Designing a minibinder against a Lactobacillus iron-sulfur cluster biosynthesis family protein

Target sequence: MSNSETVNVNIKSAAADKVKNQVEDGQIVLLSLNDGSNKYSDVGGSCAAGSRFQFVILDKQDPDFSIEVENNAGLKIYTSPAEMQYLGNDLVVDVKNAAMSLSDDSGVIDGAMTINEYKPSDQ

Starting binder sequence: NIIEEFRKALGLSEEEFEKRKKKEEKNFELVFRYLKGKGMTFEELREKMYRIRFERLLRQKAAQ

A model of the two together, with the target as the first chain:
């Protein structure tokens, strides 16, 4: 059985190019909050809960992000239930006005979505 | 009431809105399994998720 517990995201070509340019073979991508709620957040000030998102590039899968994100860009993308509470139907990632934007069937979720590479063994 | 206000803000009929809610049912159940140990009821989760979307929509309309 294919994954019945998945999220689907339509990643438009300009956004897919931006993400693919940073992802190396064997790496995975997280669709992750960037609002200070998890260890991947890189914001320096307070953000409203669920208002900021990012693609986090990892060498190894994070077991807390076990929900597969189906996508048209050929990327191994995962998310978690914490993220899903902020996400509606028909997710789209696109580039608008030179900024990467995440939206759903109710409108824009984050108009300044970012891409970051995370190195968990930073010693 | 907040759910009804959200439907109206989207401009959807009751039938159209019910179809949207049905599409979300599987993802809603996944989030509920995650949150049930945190004391949130099914109805509290439903209202929370719709409130988040409604408030985002209102902010976007106000910025126009």
């Amino acid at each position: 059985m294919s994954n019945s517990e998945t999220v689907n995201v339509n990643i438009k070509s300009a956004a897919a190019d931006k993400v693919k340019n940073q992802v190396e073979d064997g790496q995975i991508v997280l669709l992750s909050l960037n609002d200070g709620s998890n260890k991947y957040s890189d914001v320096g000030g307070s953000c409203a809960a669920g208002s900021r998102f990012q693609f986090v590039i990892l060498d190894k899968q994070d077991p807390d992000f076990s929900i597969e994100v189906e996508n048209n860009a050929g990327l191994k993308i995962y998310t978690s239930p914490a993220e899903m509470q902020y996400l509606g139907n028909d997710l789209v990632v696109d580039v608008k006005n030179a900024a990467m934007s995440l939206s759903d069937d109710s409108g824009v979720i984050d108009g300044a979505m970012t891409i970051n590479e995370y190195k968990p063994s930073d010693q | 009431n907040i759910i009804e206000e959200f439907r109206k803000a989207l401009g959807l009929s009751e039938e159209e809105f019910e179809k949207r809610k049905k599409k979300e049912e599987k993802n809603f159940e996944l989030v509920f399994r995650y949150l049930k140990g945190k004391g949130m009821t099914f109805e509290e989760l439903r209202e929370k998720m719709y409130r988040i979307r409604f408030e985002r929509l209102l902010r976007q309309k106000a910025a126009q």

All structures and binding effects described here were computed, and none was measured.

Step 1. The edit was R56E, in the binder's third helix, where arginine hydrogen-bonded to the backbone of the target's Y86 and lay against its I109. Predicted binding went down sharply, and the starting design remained the current lead. The variant could not be placed reliably. Glutamate cannot donate a hydrogen bond to a backbone carbonyl, and its charge probably clashed with the target's nearby D104.

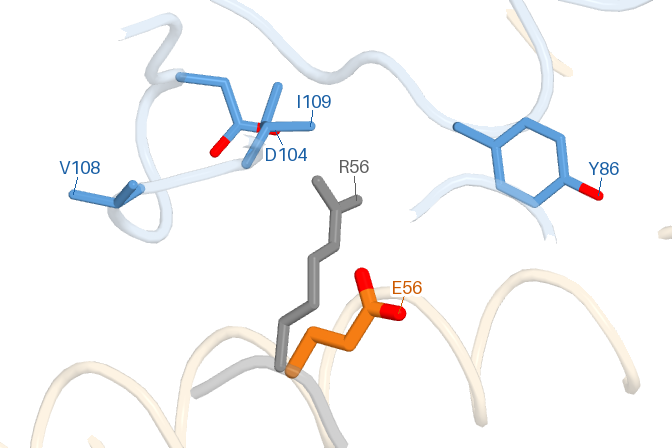
R56E laid onto the earlier design's pose, with the old side chain gray, the new one orange and target residues Y86, D104, V108 and I109 blue. Dashes in these pictures mark polar contacts in a single prediction; some don't hold up in repeat predictions, and the text doesn't count them.

Step 2. E14K reversed a charge in the second helix, at a position with no lasting hold on the target. When it was introduced, the modelled complex was about as tight, and the edit was not kept. Lysine found no partner either, which likely explained the indifference.

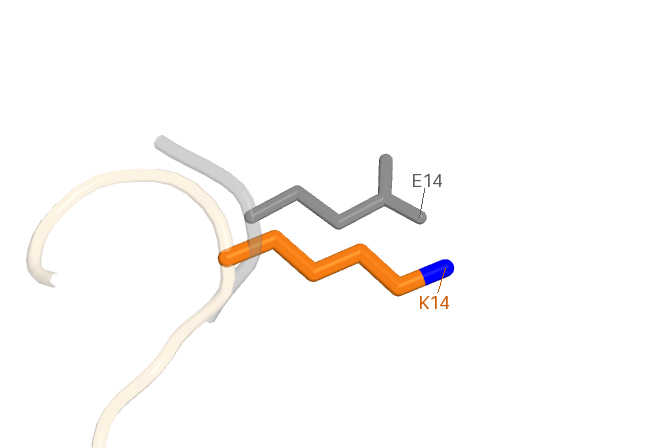
E14K, with no target residue near enough to draw.

Step 3. K26G and L30D came together in the second helix. K26 had no regular partner, while L30 rested against the target's E5 and M84. In predicted binding, the current lead had a large advantage and was retained. No dependable pose emerged. Aspartate would put a negative charge beside an acid and a greasy methionine, and glycine tends to loosen helices, so either edit could have been responsible.

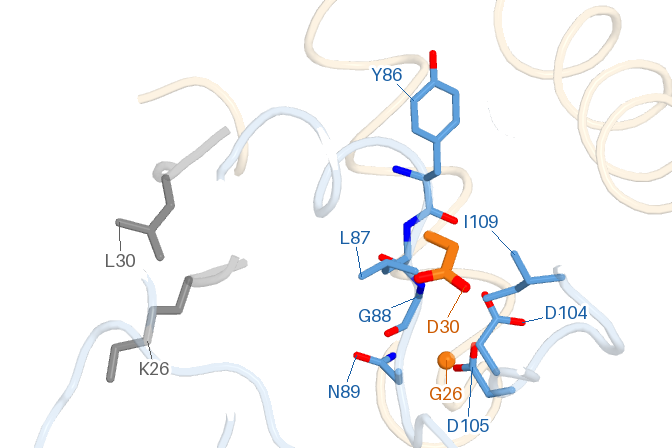
L30D and K26G laid onto the earlier design's pose, with target residues including Y86, L87, N89 and D105.

Step 4. E24N, K26N and R56Y were combined. E24 touched the target's N89 and sat near the like charge of its D105, K26 was free, and R56 held the target's Y86 and I109. According to the structural model, the set greatly decreased binding, and it was discarded. The variant's position on the target was uncertain. Step 1 made the loss of arginine the main suspect, although no edit was isolated here.

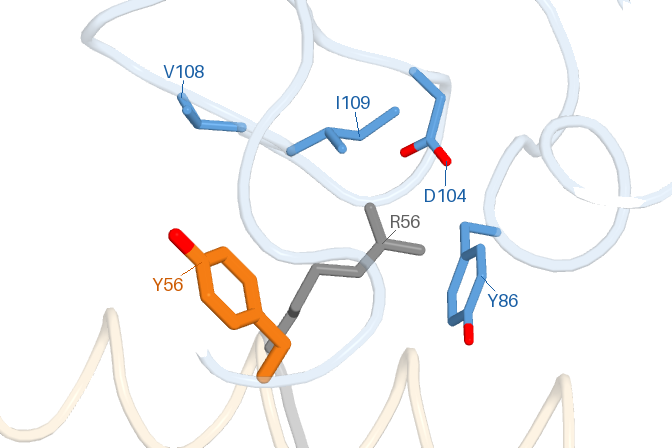
R56Y laid onto the earlier design's pose, with target residues Y86, D104, V108 and I109.

Step 5. R56A trimmed away the side chain that reached the target's Y86 and I109. The variant was predicted to be less able to bind and was dropped. Alanine made no lasting contact, and the binder shifted, gaining contacts with the target's I67 and P81 while its first helix left the target's S106. Since even a small neutral replacement hurt, arginine's reach and hydrogen bonding probably mattered in themselves.

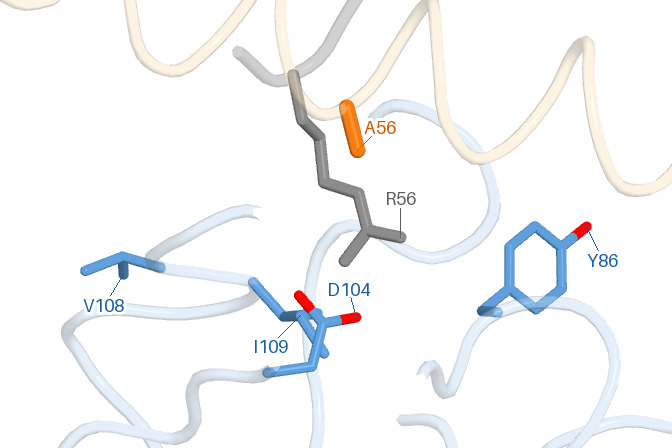
R56A with target residues Y86, D104, V108 and I109.

Step 6. I52V shortened a third-helix side chain that leaned on the target's Y86. The variant was expected to bind about as strongly, so I52 stayed. Valine still met Y86, suggesting that this hydrophobic contact did not need the extra carbon.

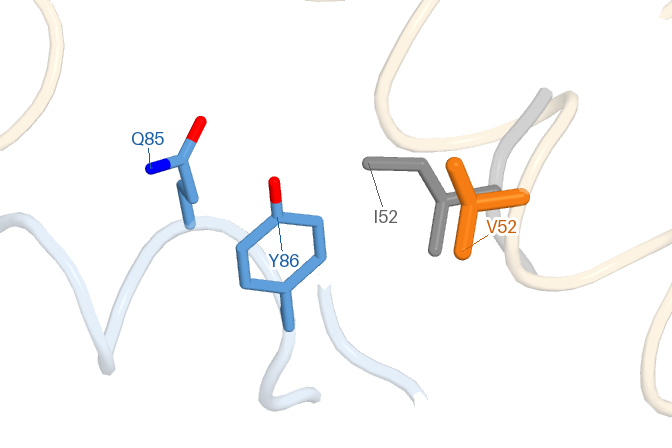
I52V with target residues Q85 and Y86.

Step 7. N27Y and L57A were paired. N27, in the second helix, touched the target's M84, and L57, in the third, only grazed its S106. Predicted binding went up, and the variant became the current lead. Y27 lay along the target's M84, L87, G88 and N89 and hydrogen-bonded to the backbone of M84 and L87, while A57 made no lasting contact. The pose shifted, bringing the binder's Y34 onto the target's I67 and M84 and drawing the first helix off S106. A broad ring with a polar tip plausibly suited this exposed backbone, though the two edits were never separated.

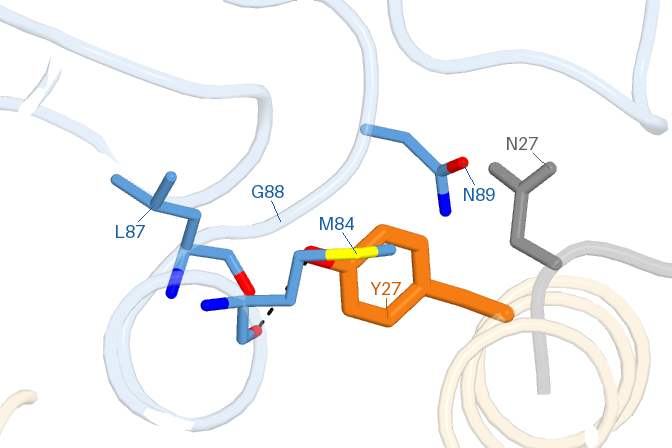
N27Y, with the old binder laid onto the new pose, and target residues M84, L87, G88 and N89.

Step 8. M49Y replaced a third-helix methionine that rested on the target's Q85. With this edit, the modelled complex was much weaker, and the current lead stood. Y49 kept the Q85 contact and reached the target's L87, hydrogen-bonding to its backbone, but the binder's Y27 lost its bond to the M84 backbone. The two rings may have competed for one stretch of the target, although the contacts did not fully explain so large a loss.

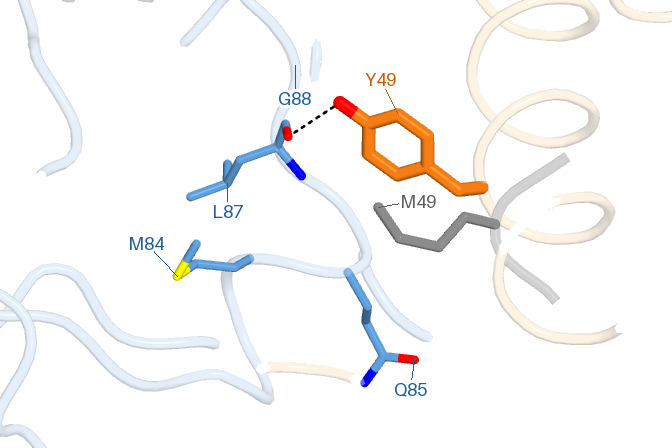
M49Y with target residues M84, Q85, L87 and G88.

Step 9. F6Y, R53K and Q60N were made together. F6, in the first helix, now had no regular partner. In the third helix, R53 hydrogen-bonded to the backbone of the target's L87, and Q60 to that of its S106 and V108. The predicted advantage went to the variant, which became the current lead. Y6 hydrogen-bonded to S106, K53 formed a salt bridge with the target's D104, and N60 kept the V108 bond. Better polar pairing with this acidic loop probably outweighed the contacts Y27 gave up, but no single edit could be credited.

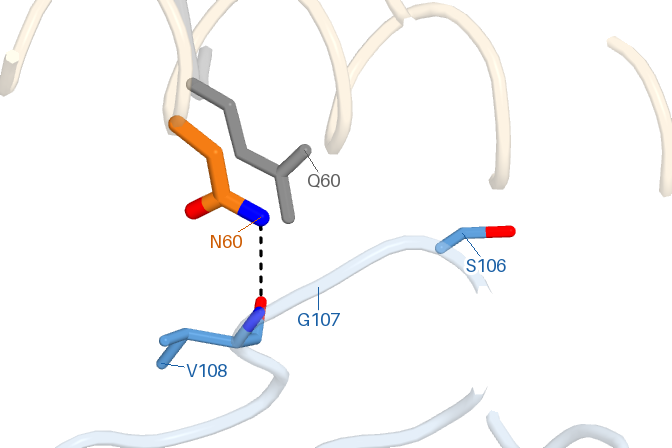
Q60N with target residues S106, G107 and V108.

Step 10. E14K was tried on the current lead, where E14 still had no partner on the target. According to the structural model, it left binding essentially unaffected, and it was again set aside. K14 made no lasting contact, apparently lying outside the interface.

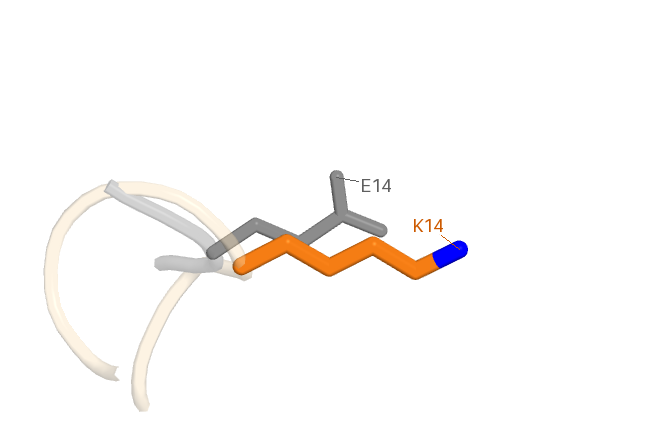
E14K, with no target residue within drawing range.

Step 11. E24N alone removed a second-helix charge that hydrogen-bonded to the target's S106 but sat close to its D105. The variant was predicted to be better able to bind and became the current lead. N24 only brushed the target's N89 and D105, yet the binder's K53 gained a salt bridge to D105 and its R56 one to D104, while its R20 lost one to D105. Relief of charge repulsion was the likely benefit. This also suggested that E24N had not caused the loss in step 4.

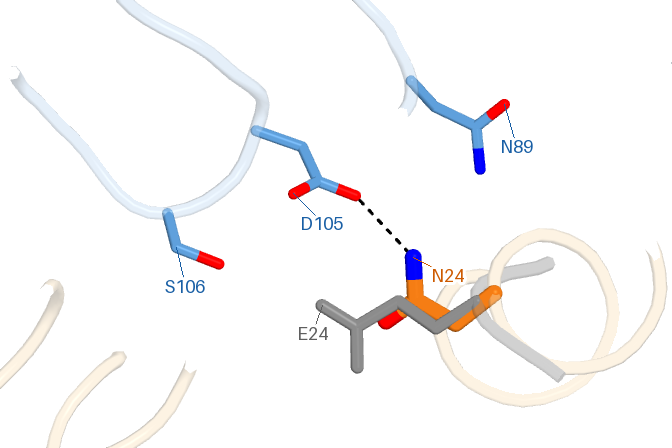
E24N with target residues N89, D105 and S106.

Step 12. K19E reversed a second-helix charge that had no regular target partner. The variant was expected to bind about as strongly and was not adopted. E19 also stayed clear, presumably too far from the target's acids to be repelled.

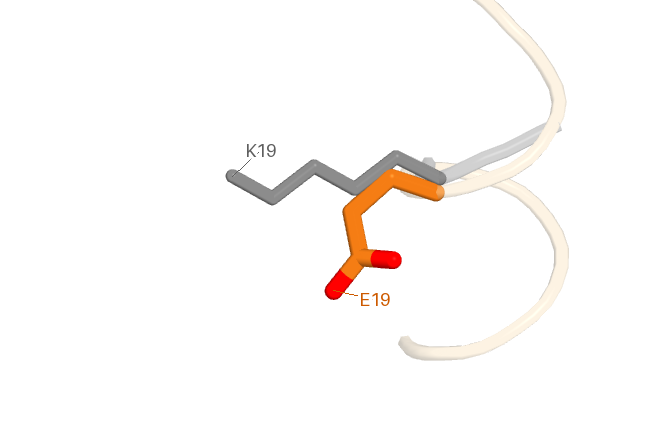
K19E, with no target residue close enough to show.

Step 13. E18A removed the neighbouring charge, which likewise made no lasting contact. Predicted binding stayed put, and so did the current lead. A18 did not engage the target, and small rearrangements around the target's S106 and N89 seemed to matter little.

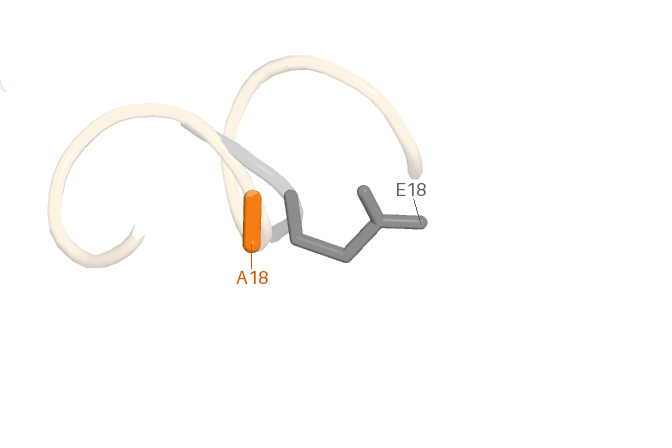
E18A, with no target residue near enough to draw.

Step 14. K23E, V31Y and R33K all changed the second helix. K23 formed a salt bridge with the target's D90 and a backbone hydrogen bond with its N89, V31 touched its M84, and R33 paired with its E5. With these edits, the modelled complex was little different, and they were not kept. Both salt bridges disappeared, while Y31 spread over the target's P81, M84 and Q85, and the binder's Y34 and L35 left P81. Gains and losses may have cancelled, or those salt bridges may have contributed little.

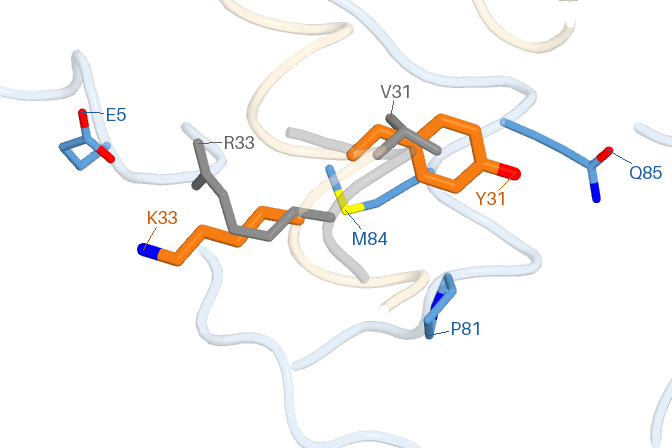
V31Y and R33K with target residues E5, P81, M84 and Q85.

Step 15. K61L changed a residue near the end of the third helix that had no hold on the target. Predicted binding was roughly a tie, so the current lead stayed. Leucine found nothing on the target to cover, which probably left its hydrophobicity unused.

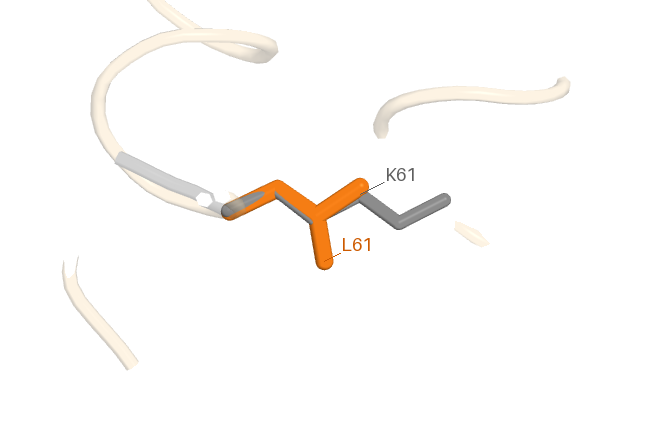
K61L, with no target residue within drawing range.

Step 16. L10R, K48R and K53H were combined. L10, in the first helix, skimmed the target's D105 and S106, K48 hydrogen-bonded to its Q85, and K53 formed salt bridges with its D104 and D105. According to the structural model, the set decreased binding, and it was rejected. R10 hydrogen-bonded to S106 and R48 kept the Q85 bond, but H53 made no salt bridge and the binder's R56 let go of D104. Short, mostly uncharged histidine was the likeliest cause, though it was not tested alone.

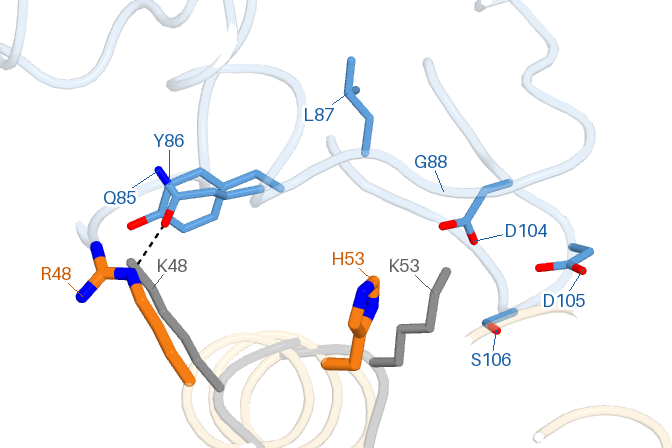
K53H and K48R with target residues including Q85, L87, D104 and D105.

Step 17. E4D, in the first helix, was joined by K19E and K21R in the second, all at positions without lasting target contacts. The variant was predicted to be about as able to bind and was not carried forward. The new side chains also stayed off the target, and minor changes around its S106 apparently had little net effect.

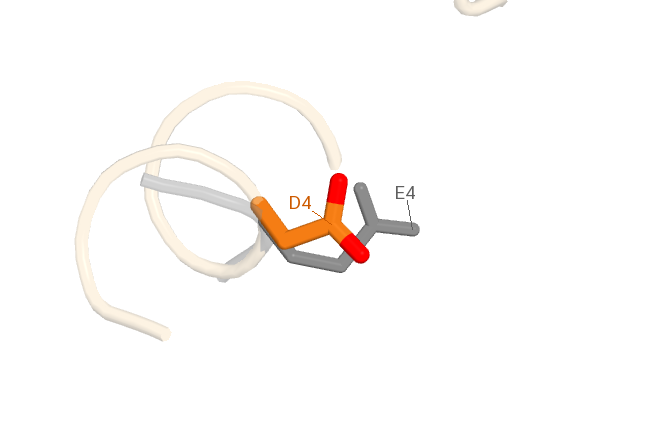
E4D, with no target residue close enough to show.

The best design overall came from step 11 and carried F6Y, E24N, N27Y, R53K, L57A and Q60N. It had a confidently modelled interface and was predicted to bind far better than the starting design.

Final binder sequence: NIIEEYRKALGLSEEEFEKRKKKNEKYFELVFRYLKGKGMTFEELREKMYRIKFERALRNKAAQ

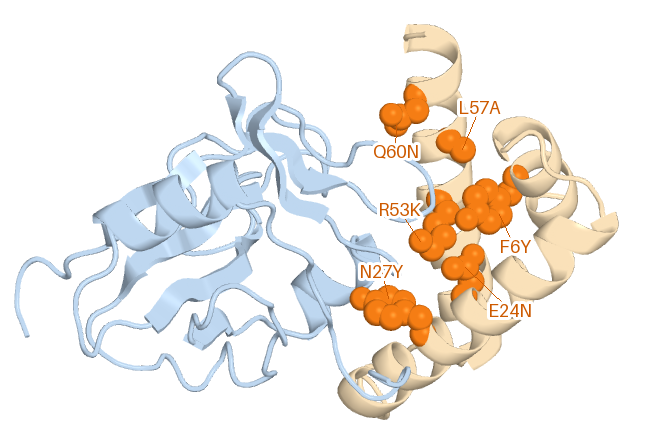
The whole final complex, with the target pale blue, the binder pale orange and side chains that differ from the start shown as orange spheres.

The predictions favored a binder that met two kinds of surface. At the target's loop from D104 to I109, they favored long, positive side chains, most clearly the binder's R56, which also held the target's Y86 backbone, and probably K53 facing D104 and D105. Neutral asparagine was preferred to glutamate at binder position 24. The binder's Y6, R20 and N60 added contacts along this loop, though their separate worth was untested.

Along the target's P81 to G88, the favored design offered a tyrosine at position 27 that could both pack and hydrogen-bond, supported by hydrophobic L30, V31, Y34, L35 and M49 and by a hydrogen bond from K48. Either isoleucine or valine served at binder position 52, and charge changes at 14, 18, 19 and 61 made little difference. The predictions argued against replacing R56, crowding position 49 with tyrosine and placing negative charge beside the target's D104 and D105. Less certainly, since these came with other edits, they disfavored aspartate at 30, glycine at 26 and histidine at 53.